Substitutions in a nanobody against a Paracoccaceae acylphosphatase

The target was an acylphosphatase from Paracoccaceae: MTDRIAIRVRVSGRVQGVGFRAWTVAQAAALGLSGSVRNEADGAVLALLTGPEDRVARMLDALQEGPAPARVATVETTPGDWPAETGFRILR

The starting nanobody (numbered sequentially, not by an antibody scheme): EVQLVESGGGLVQPGGSLRLSCAASGRTSRIYVFGWFRQAPGKGRELVASISTVDDRTYYPDSVEGRFTISRDNAKRMVYLQMNSLRAEDTAVYYCAAGRGLSLNGDYDYWGQGTQVTVSS

Predicted structure:
């Protein structure tokens, strides 16, 4: 049994307009994670990831690379809020 | 590849304090936990503090709770262990460790060479 974690992830680089959010939803769903992803006005992508620690670690590894068109510069994390509902969605 | 180098060990009297440092180098972007372990002669290695790089959660076993504090400086790639109110039973080789998983009390993938801490009158 693996402990659960909630984190906010800020991904910077060439990460908007490259299918990043749709890719994130697909990856998170495959890993059974809940949360959300959205574009930020400054060009970053912001994700909330919640779920088992081992699955979140795998998602963080994937976010270091992103989908093929992306060029990820940084992945920054902070504590996240727990969502009221399960599932992973694009916001906005 | 990640390298860890400990420093700051030495001889200290009971009740004293000591601060250990761990310099991390190499590919650290996928390191999600740092920990300090200790190993006294004839004993197994024991986790004494760990810290998450993703949300700064910490873990301490009861034997050191309130006396030891783990911290990190991400910009300098440093991990610290502040040890206060030291006792003879804290005498051990102390190791810095790093893990690619998020479990604070799970397996660790990279290890330093260790630094000796001796608590004696």
């Amino acid at each position: 049994m693996t402990d659960r974690i909630a984190i906010r992830v800020r991904v910077s680089g060439r990460v908007q307009g490259v299918g990043f959010r749709a890719w994130t939803v697909a990856q998170a769903a495959a890993l059974g994670l809940s949360g959300s992803v959205r574009n930020e006005a400054d060009g970053a992508v912001l994700a909330l990831l919640t779920g088992p620690e081992d699955r979140v670690a795998r998602m963080l590894d994937a976010l270091q690379e992103g989908p093929a068109p992306a060029r990820v510069a940084t992945v920054e994390t902070t504590p996240g809020d727990w969502p009221a509902e399960t599932g992973f969605r694009i916001l906005r | 590849e990640v390298q860890l180098v400990e420093s700051g060990g030495g001889l200290v009297q009971p009740g004293g304090s000591l601060r250990l440092s761990c310099a991390a180098s190499g590919r650290t972007s996928r390191i999600y936990v740092f920990g300090w372990f200790r190993q006294a002669p004839g004993k197994g290695r024991e986790l004494v503090a760990s810290i998450s790089t993703v949300d700064d959660r910490t873990y301490y076993p009861d034997s050191v709770e309130g006396r030891f504090t783990i911290s990190r400086d991400n910009a300098k790639r440093m991990v610290y262990l502040q040890m206060n109110s030291l006792r003879a039973e804290d005498t051990a080789v102390y190791y810095c460790a790093a893990g690619r998983g998020l479990s604070l009390n799970g397996d660790y993938d990279y290890w330093g060479q260790g630094t000796q801490v001796t608590v004696s009158s």

All structures and outcomes here came from computational prediction, and none was measured in an experiment.

1. R57F with S103I ranked far worse than the starting design, which served as the parent. Binder Arg57 in CDR2 had formed a salt bridge with Glu53 on a target helix, while Ser103 in CDR3 only grazed that glutamate. The mutant could not be placed reliably on the target. Phenylalanine cannot pair with a carboxylate, which may explain the loss, though the two substitutions were not separated.

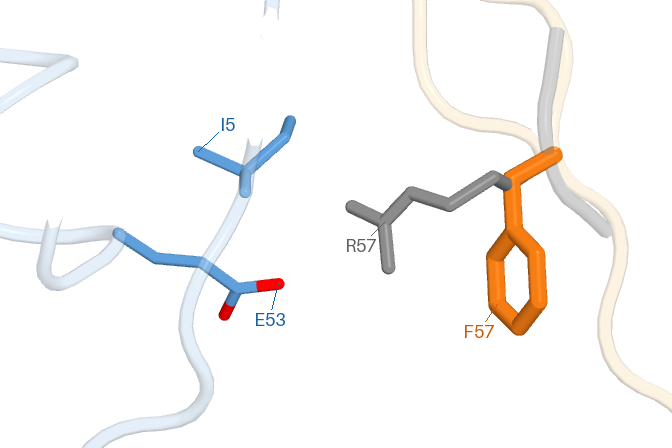
R57F near target Ile5 and Glu53, with the mutant overlaid on the parent's pose, the old side chain in gray, the new one in orange and target residues in blue. These views use one predicted model apiece and draw its polar contacts as dashes; the discussion ignores those that don't recur across predictions.

2. D55Y with R100K was strongly disfavored by the calculation. In the parent, Asp55 in CDR2 rested against target Pro79, and Arg100 in CDR3 brushed target Ala57. No dependable binding geometry emerged for the mutant. A bulky ring may have fitted poorly beside the proline, but the lysine could also have contributed despite keeping the charge.

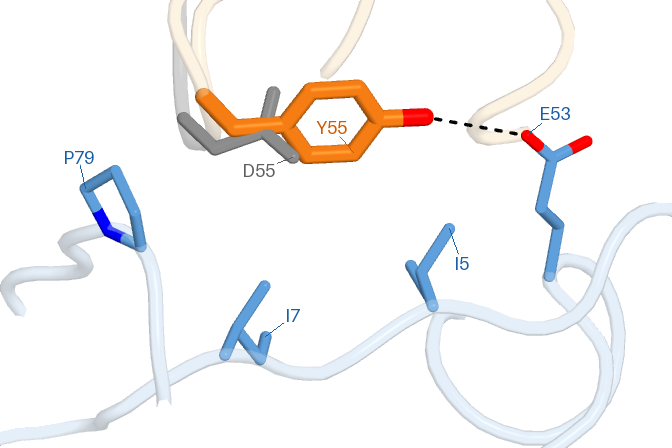
D55Y with target Ile5, Ile7, Glu53 and Pro79.

3. Y32N, L102Y and S103N together were predicted to weaken binding greatly. Binder Tyr32 in CDR1 had lain against target Ala57 and Leu60 and hydrogen-bonded to Asp61. Binder Leu102 in CDR3 had nestled against target Glu53, Val56 and Ala57, whereas Ser103 was peripheral. Shrinking one packing residue while enlarging the other probably spoiled the fit to this helical surface, although the mutant's placement was too uncertain to show it.

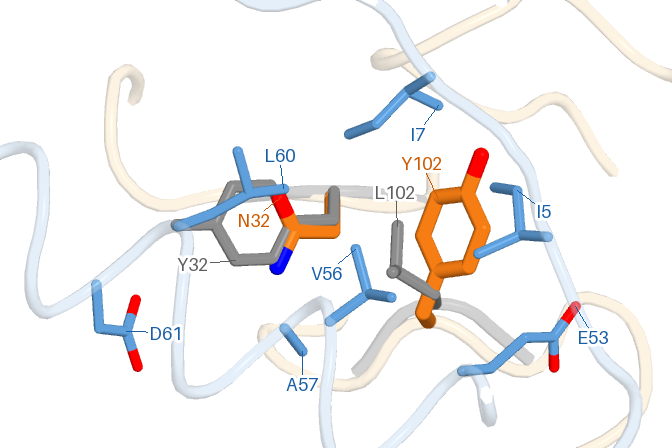
L102Y and Y32N overlaid on the parent's pose, with target residues including Glu53, Val56, Ala57, Leu60 and Asp61.

4. With S29L, Y32K and R57M, computed binding went down sharply. Binder Ser29 in CDR1 had little to lose, having only skimmed target Gln64. However, lysine removed Tyr32's flat ring from target Ala57 and Leu60, and methionine removed the charge facing target Glu53. Either loss could explain why no convincing complex was predicted.

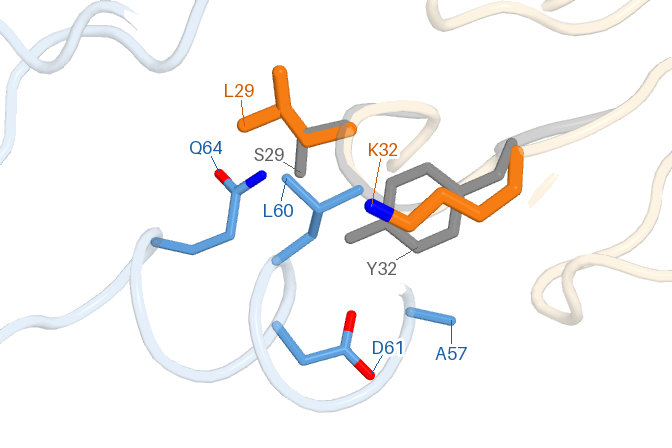
Y32K and S29L superposed on the parent's pose beside target Ala57, Leu60, Asp61 and Gln64.

5. Y32D with D55L made a much poorer predicted binder, with no settled position on the target. In the parent's arrangement, binder Asp32 would have brought a negative charge near target Asp61 and left Ala57 and Leu60 less covered, both plausible penalties. Whether leucine suited the binder's contact with target Pro79 could not be judged separately.

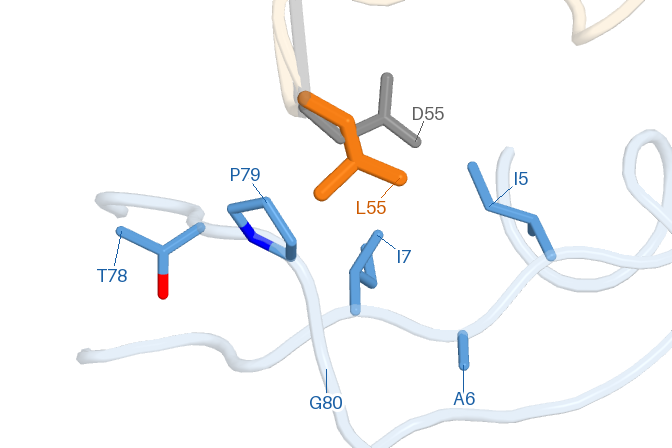
D55L overlaid on the parent's pose, with target residues including Ile5, Ile7, Thr78 and Pro79.

6. The calculation was next run on Y32G with R100P, and it heavily disfavored the pair. Glycine left no side chain to replace binder Tyr32 against target Ala57, Leu60 and Asp61. Arg100 had made little contact, but proline restricts the backbone and might have reshaped CDR3. The modelled complex was too doubtful to confirm either explanation.

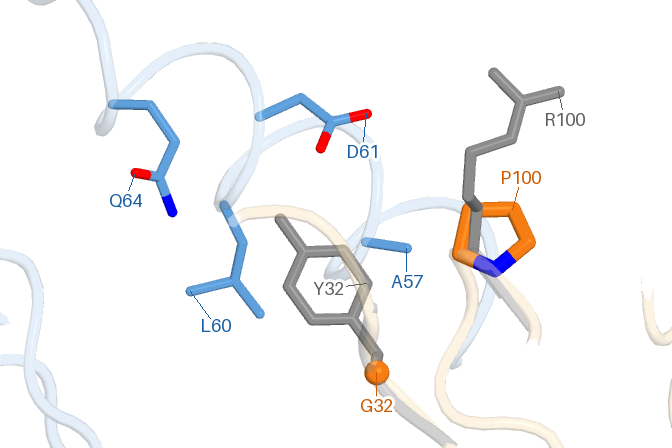
Y32G and R100P set on the parent's pose near target Ala57, Leu60, Asp61 and Gln64.

7. Y32S, R100D and L102A ranked far below the parent. Binder Tyr32 and Leu102 had both leaned on target Ala57 and its neighbors, and serine and alanine were probably too short to cover that surface. Asp100 also reversed a binder charge near an acidic stretch of the target. The mutant's own contacts could not be read with confidence.

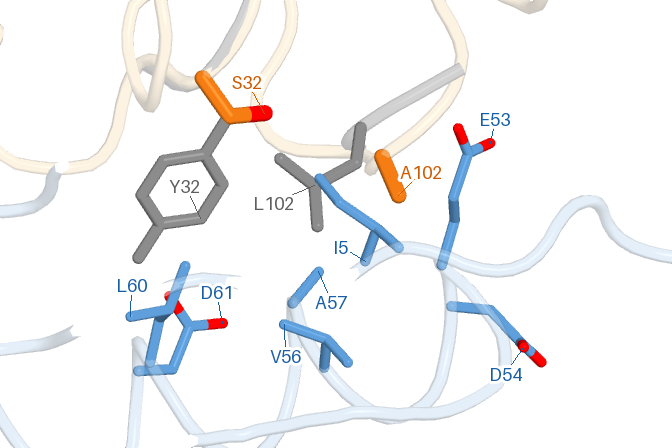
L102A and Y32S overlaid on the parent's pose, with target residues including Glu53, Val56, Ala57, Leu60 and Asp61.

8. S29R, G101S and S103R were predicted to strengthen binding, and all three passed into the new parent. Where Ser29 had scarcely reached target Gln64, binder Arg29 hydrogen-bonded to it through both backbone and side chain, and also to the backbone of target Ala73. Arginine's length and hydrogen-bond donors suit such a polar edge. In CDR3, Ser101 had no lasting target contact, like the glycine before it, and Arg103 still only grazed target Glu53. Arg29 showed the most visible change, but the gain belonged to the set.

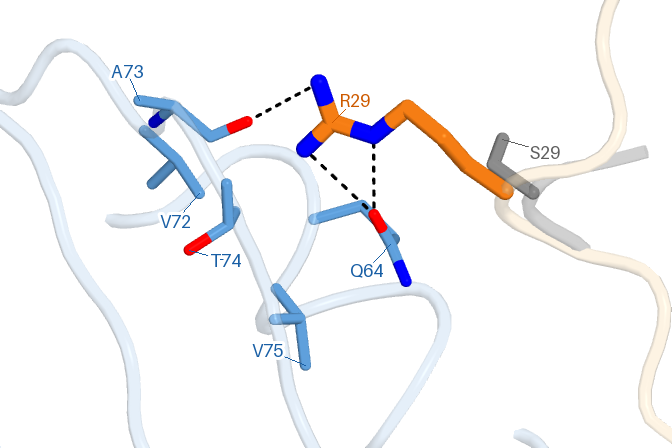
S29R with target Gln64, Val72, Ala73, Thr74 and Val75.

9. V54A, R57N and L102E sent computed binding steeply down. Binder Val54 in CDR2 had sat against Thr77 on a target strand and made a backbone hydrogen bond to it. Alanine could in principle keep that bond but offers less packing. Asn57 gave up the salt bridge to target Glu53, and Glu102 put an acid where leucine had met target Ile5, Glu53, Val56 and Ala57. Any of these might have left the complex so poorly defined.

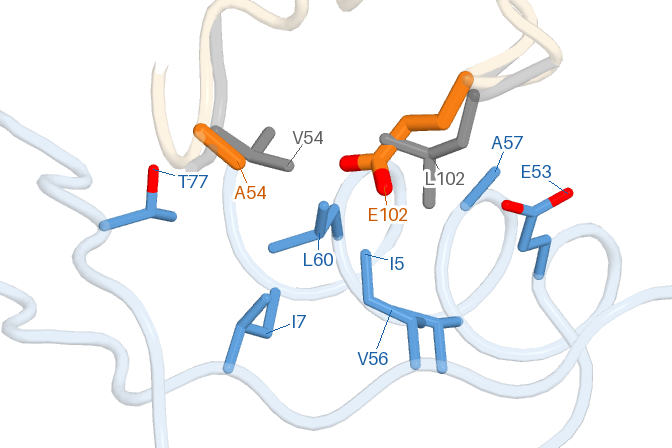
L102E and V54A superposed on the parent's pose, with target residues including Ile5, Glu53, Val56, Ala57 and Thr77.

10. V33T was favored by the calculation and was carried forward. Neither valine nor threonine at this CDR1 position touched the target consistently, so the contacts did not explain the gain. Threonine has a similar branched shape with a hydroxyl replacing a methyl group, and it may have subtly adjusted the loop carrying binder Tyr32.

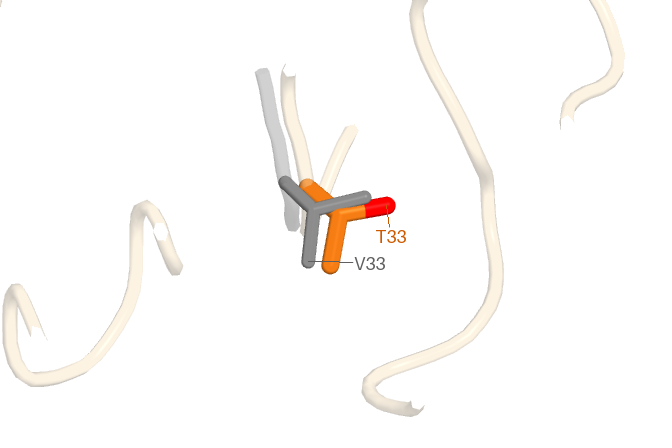
V33T, with no target residue near enough to be drawn.

11. R57N alone gave a far poorer predicted binder, which lacked a trustworthy placement on the target. Asparagine is short and neutral, so it could not reproduce binder Arg57's salt bridge to target Glu53. Earlier substitutions here had come with other changes, but this one isolated the position. The likely need was for a long, positive side chain, consistent with the phenylalanine and methionine mutants.

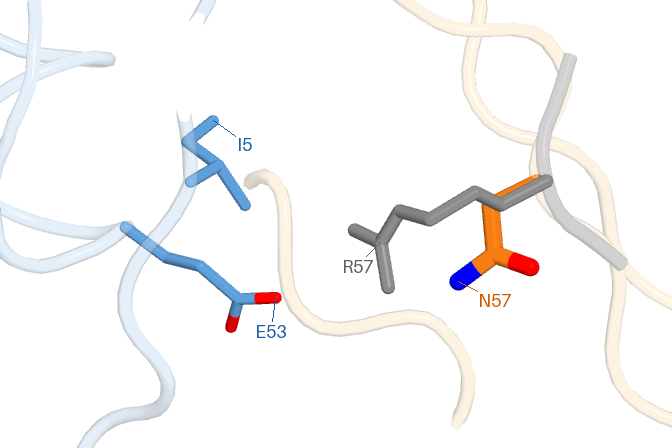
R57N with target Ile5 and Glu53.

12. R29Y, R30I and Y32L ranked much worse than the parent. In CDR1, Arg29 had hydrogen-bonded to target Gln64, while Arg30 lay against Gln64 and formed a salt bridge with target Glu65. The mutant lost both positive charges, and Leu32, though hydrophobic, had no hydroxyl to offer target Asp61. Losing this polar chemistry probably mattered, but the uncertain complex singled out no one substitution.

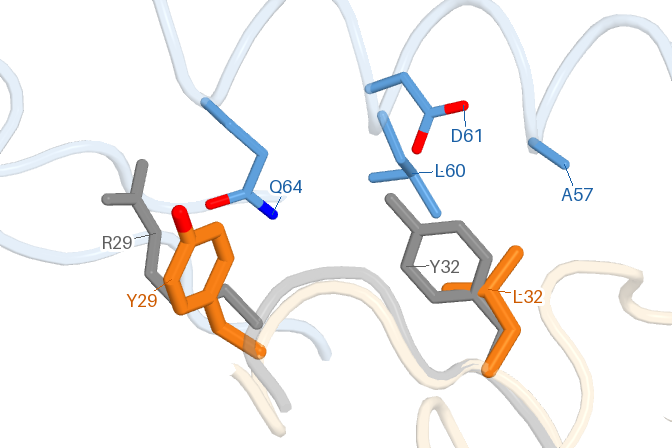
R29Y and Y32L overlaid on the parent's pose near target Ala57, Leu60, Asp61 and Gln64.

13. L102R by itself was predicted to weaken binding severely. Binder Leu102 had fitted against target Ile5, Glu53, Val56 and Ala57, and with arginine no reliable arrangement was found. The nearby glutamate might seem to invite a positive charge, but the rest of this patch is nonpolar. It probably suited a compact hydrophobic side chain better than a long one whose charge is costly to bury.

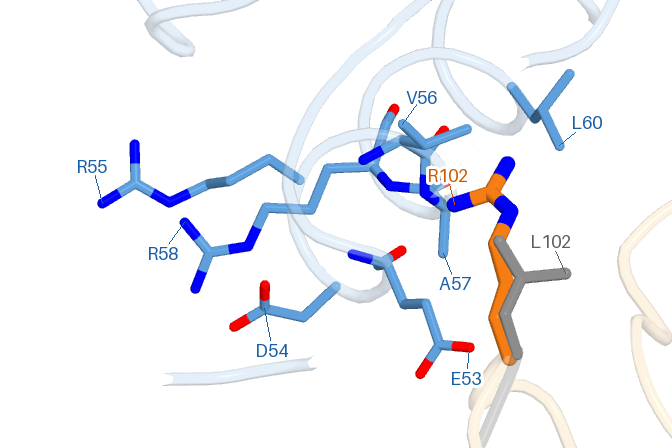
L102R set on the parent's pose, with target residues including Glu53, Val56, Ala57 and Leu60.

14. D107E left computed binding essentially unchanged, and the parent kept Asp107. Neither acid at this CDR3 position made a persistent contact with the target. Adding a methylene group while preserving the charge apparently altered little that mattered to the interface.

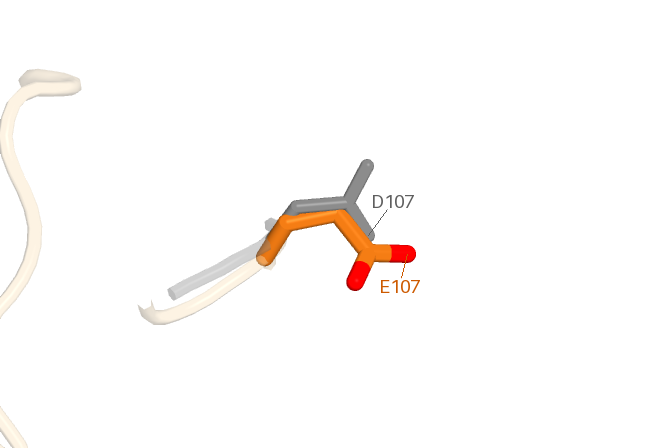
D107E, with no target residue within drawing range.

15. R29Y with Y32L was strongly disfavored by the calculation, and the mutant's position on the target was unresolved. Unlike mutant 12, it retained binder Arg30, so keeping the partner for target Glu65 was not enough. The cost may have come from losing Arg29's side-chain bonding to target Gln64, Tyr32's packing and hydrogen bond to target Asp61, or both.

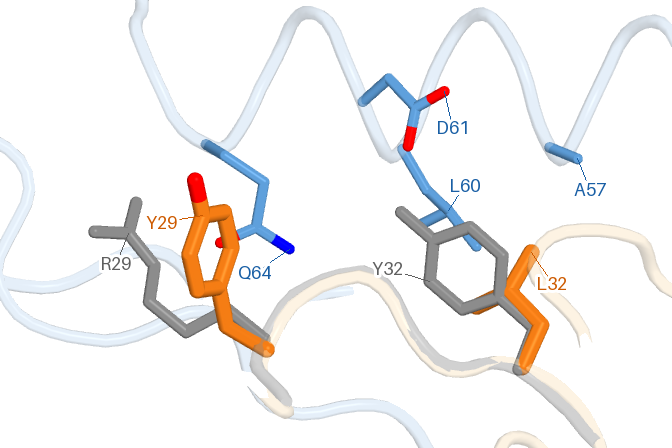
R29Y and Y32L superposed on the parent's pose beside target Ala57, Leu60, Asp61 and Gln64.

16. F34M with D56G produced a better predicted binder, which became the parent. Neither position 34 in CDR1 nor 56 in CDR2 held a stable target contact before or after, so the contacts offered no explanation. Methionine might have altered packing beneath CDR1, and glycine might have eased the turn between binder Asp55 and Arg57, but neither was tested alone.

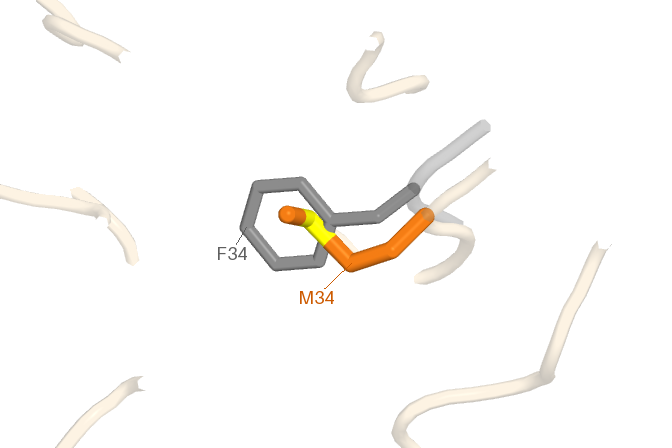
F34M, with no target residue close enough to appear.

17. R29L, D55A and L102M lowered computed binding greatly and gave no credible bound geometry. In this parent, Arg29 only brushed target Gln64, Asp55 still rested on target Pro79, and Leu102 covered the patch around target Val56. Alanine may have given up useful packing, and flexible methionine may not have matched leucine's branched shape. Their effects could not be separated from that of Leu29.

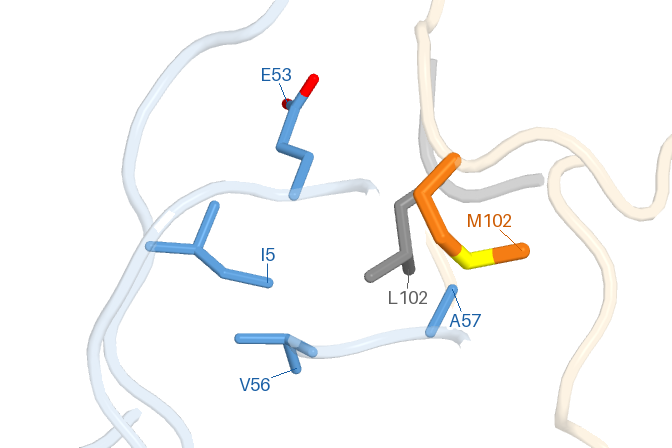
L102M overlaid on the parent's pose with target Ile5, Glu53, Val56 and Ala57.

18. R103N ranked worse than the parent and was not kept. Both arginine and asparagine at this CDR3 position made only glancing contact with target Glu53, so direct contacts did not account for the difference. Longer-range attraction between arginine and the acidic target surface was one possible reason.

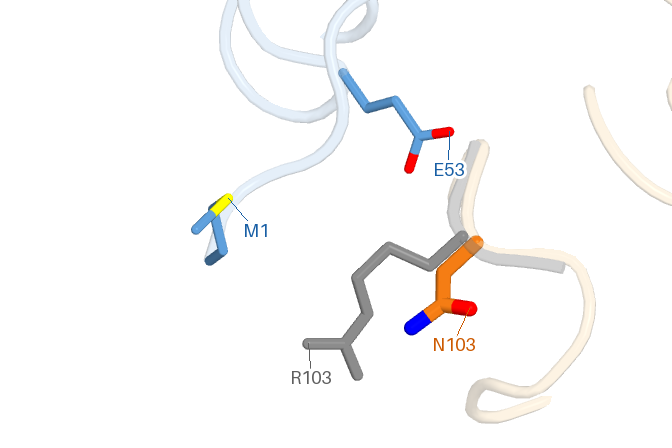
R103N with target Met1 and Glu53.

The best design overall was mutant 16, carrying S29R, V33T, F34M, D56G, G101S and S103R: EVQLVESGGGLVQPGGSLRLSCAASGRTRRIYTMGWFRQAPGKGRELVASISTVDGRTYYPDSVEGRFTISRDNAKRMVYLQMNSLRAEDTAVYYCAAGRSLRLNGDYDYWGQGTQVTVSS

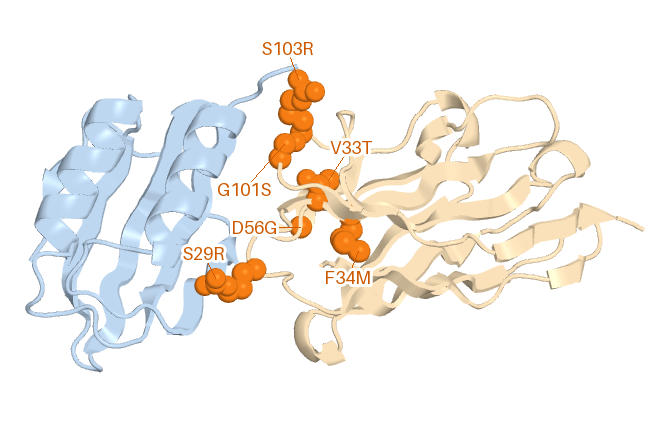
The whole final complex, with the target in pale blue, the binder in pale orange and side chains that differ from the start as orange spheres.

This design ranked far better than the start, and its interface was predicted with moderate confidence. All of its main contact residues were inherited from the starting nanobody, and the gains came from substitutions around them.

The predictions most clearly favored a long, positive side chain at binder position 57, pairing with target Glu53, and leucine at 102, against target Ile5, Glu53, Val56 and Ala57. Single substitutions supported both. They also favored tyrosine at binder position 32, with its ring on target Ala57 and Leu60 and hydrogen bonding to Asp61. Every mutant lacking it ranked far worse, although each carried other changes too.

With less direct support, the favored interface included binder Arg30, which ended up against target Asp61 and salt-bridged to Glu65. On the target's strand surface, binder Val54 supplied packing and a backbone hydrogen bond to Thr77, and binder Asp55 lay against Pro79. At the rim, arginine was preferred to asparagine at binder position 103, while Arg29's hydrogen bonds did not persist in the final model.

For this target, the calculations argued against neutralizing binder Arg57, putting a charge at 102, or trading Tyr32 for a small, charged or aliphatic residue. They favored keeping nonpolar packing on the helical face and positive partners for its glutamates, while varying the loop positions next to those contacts.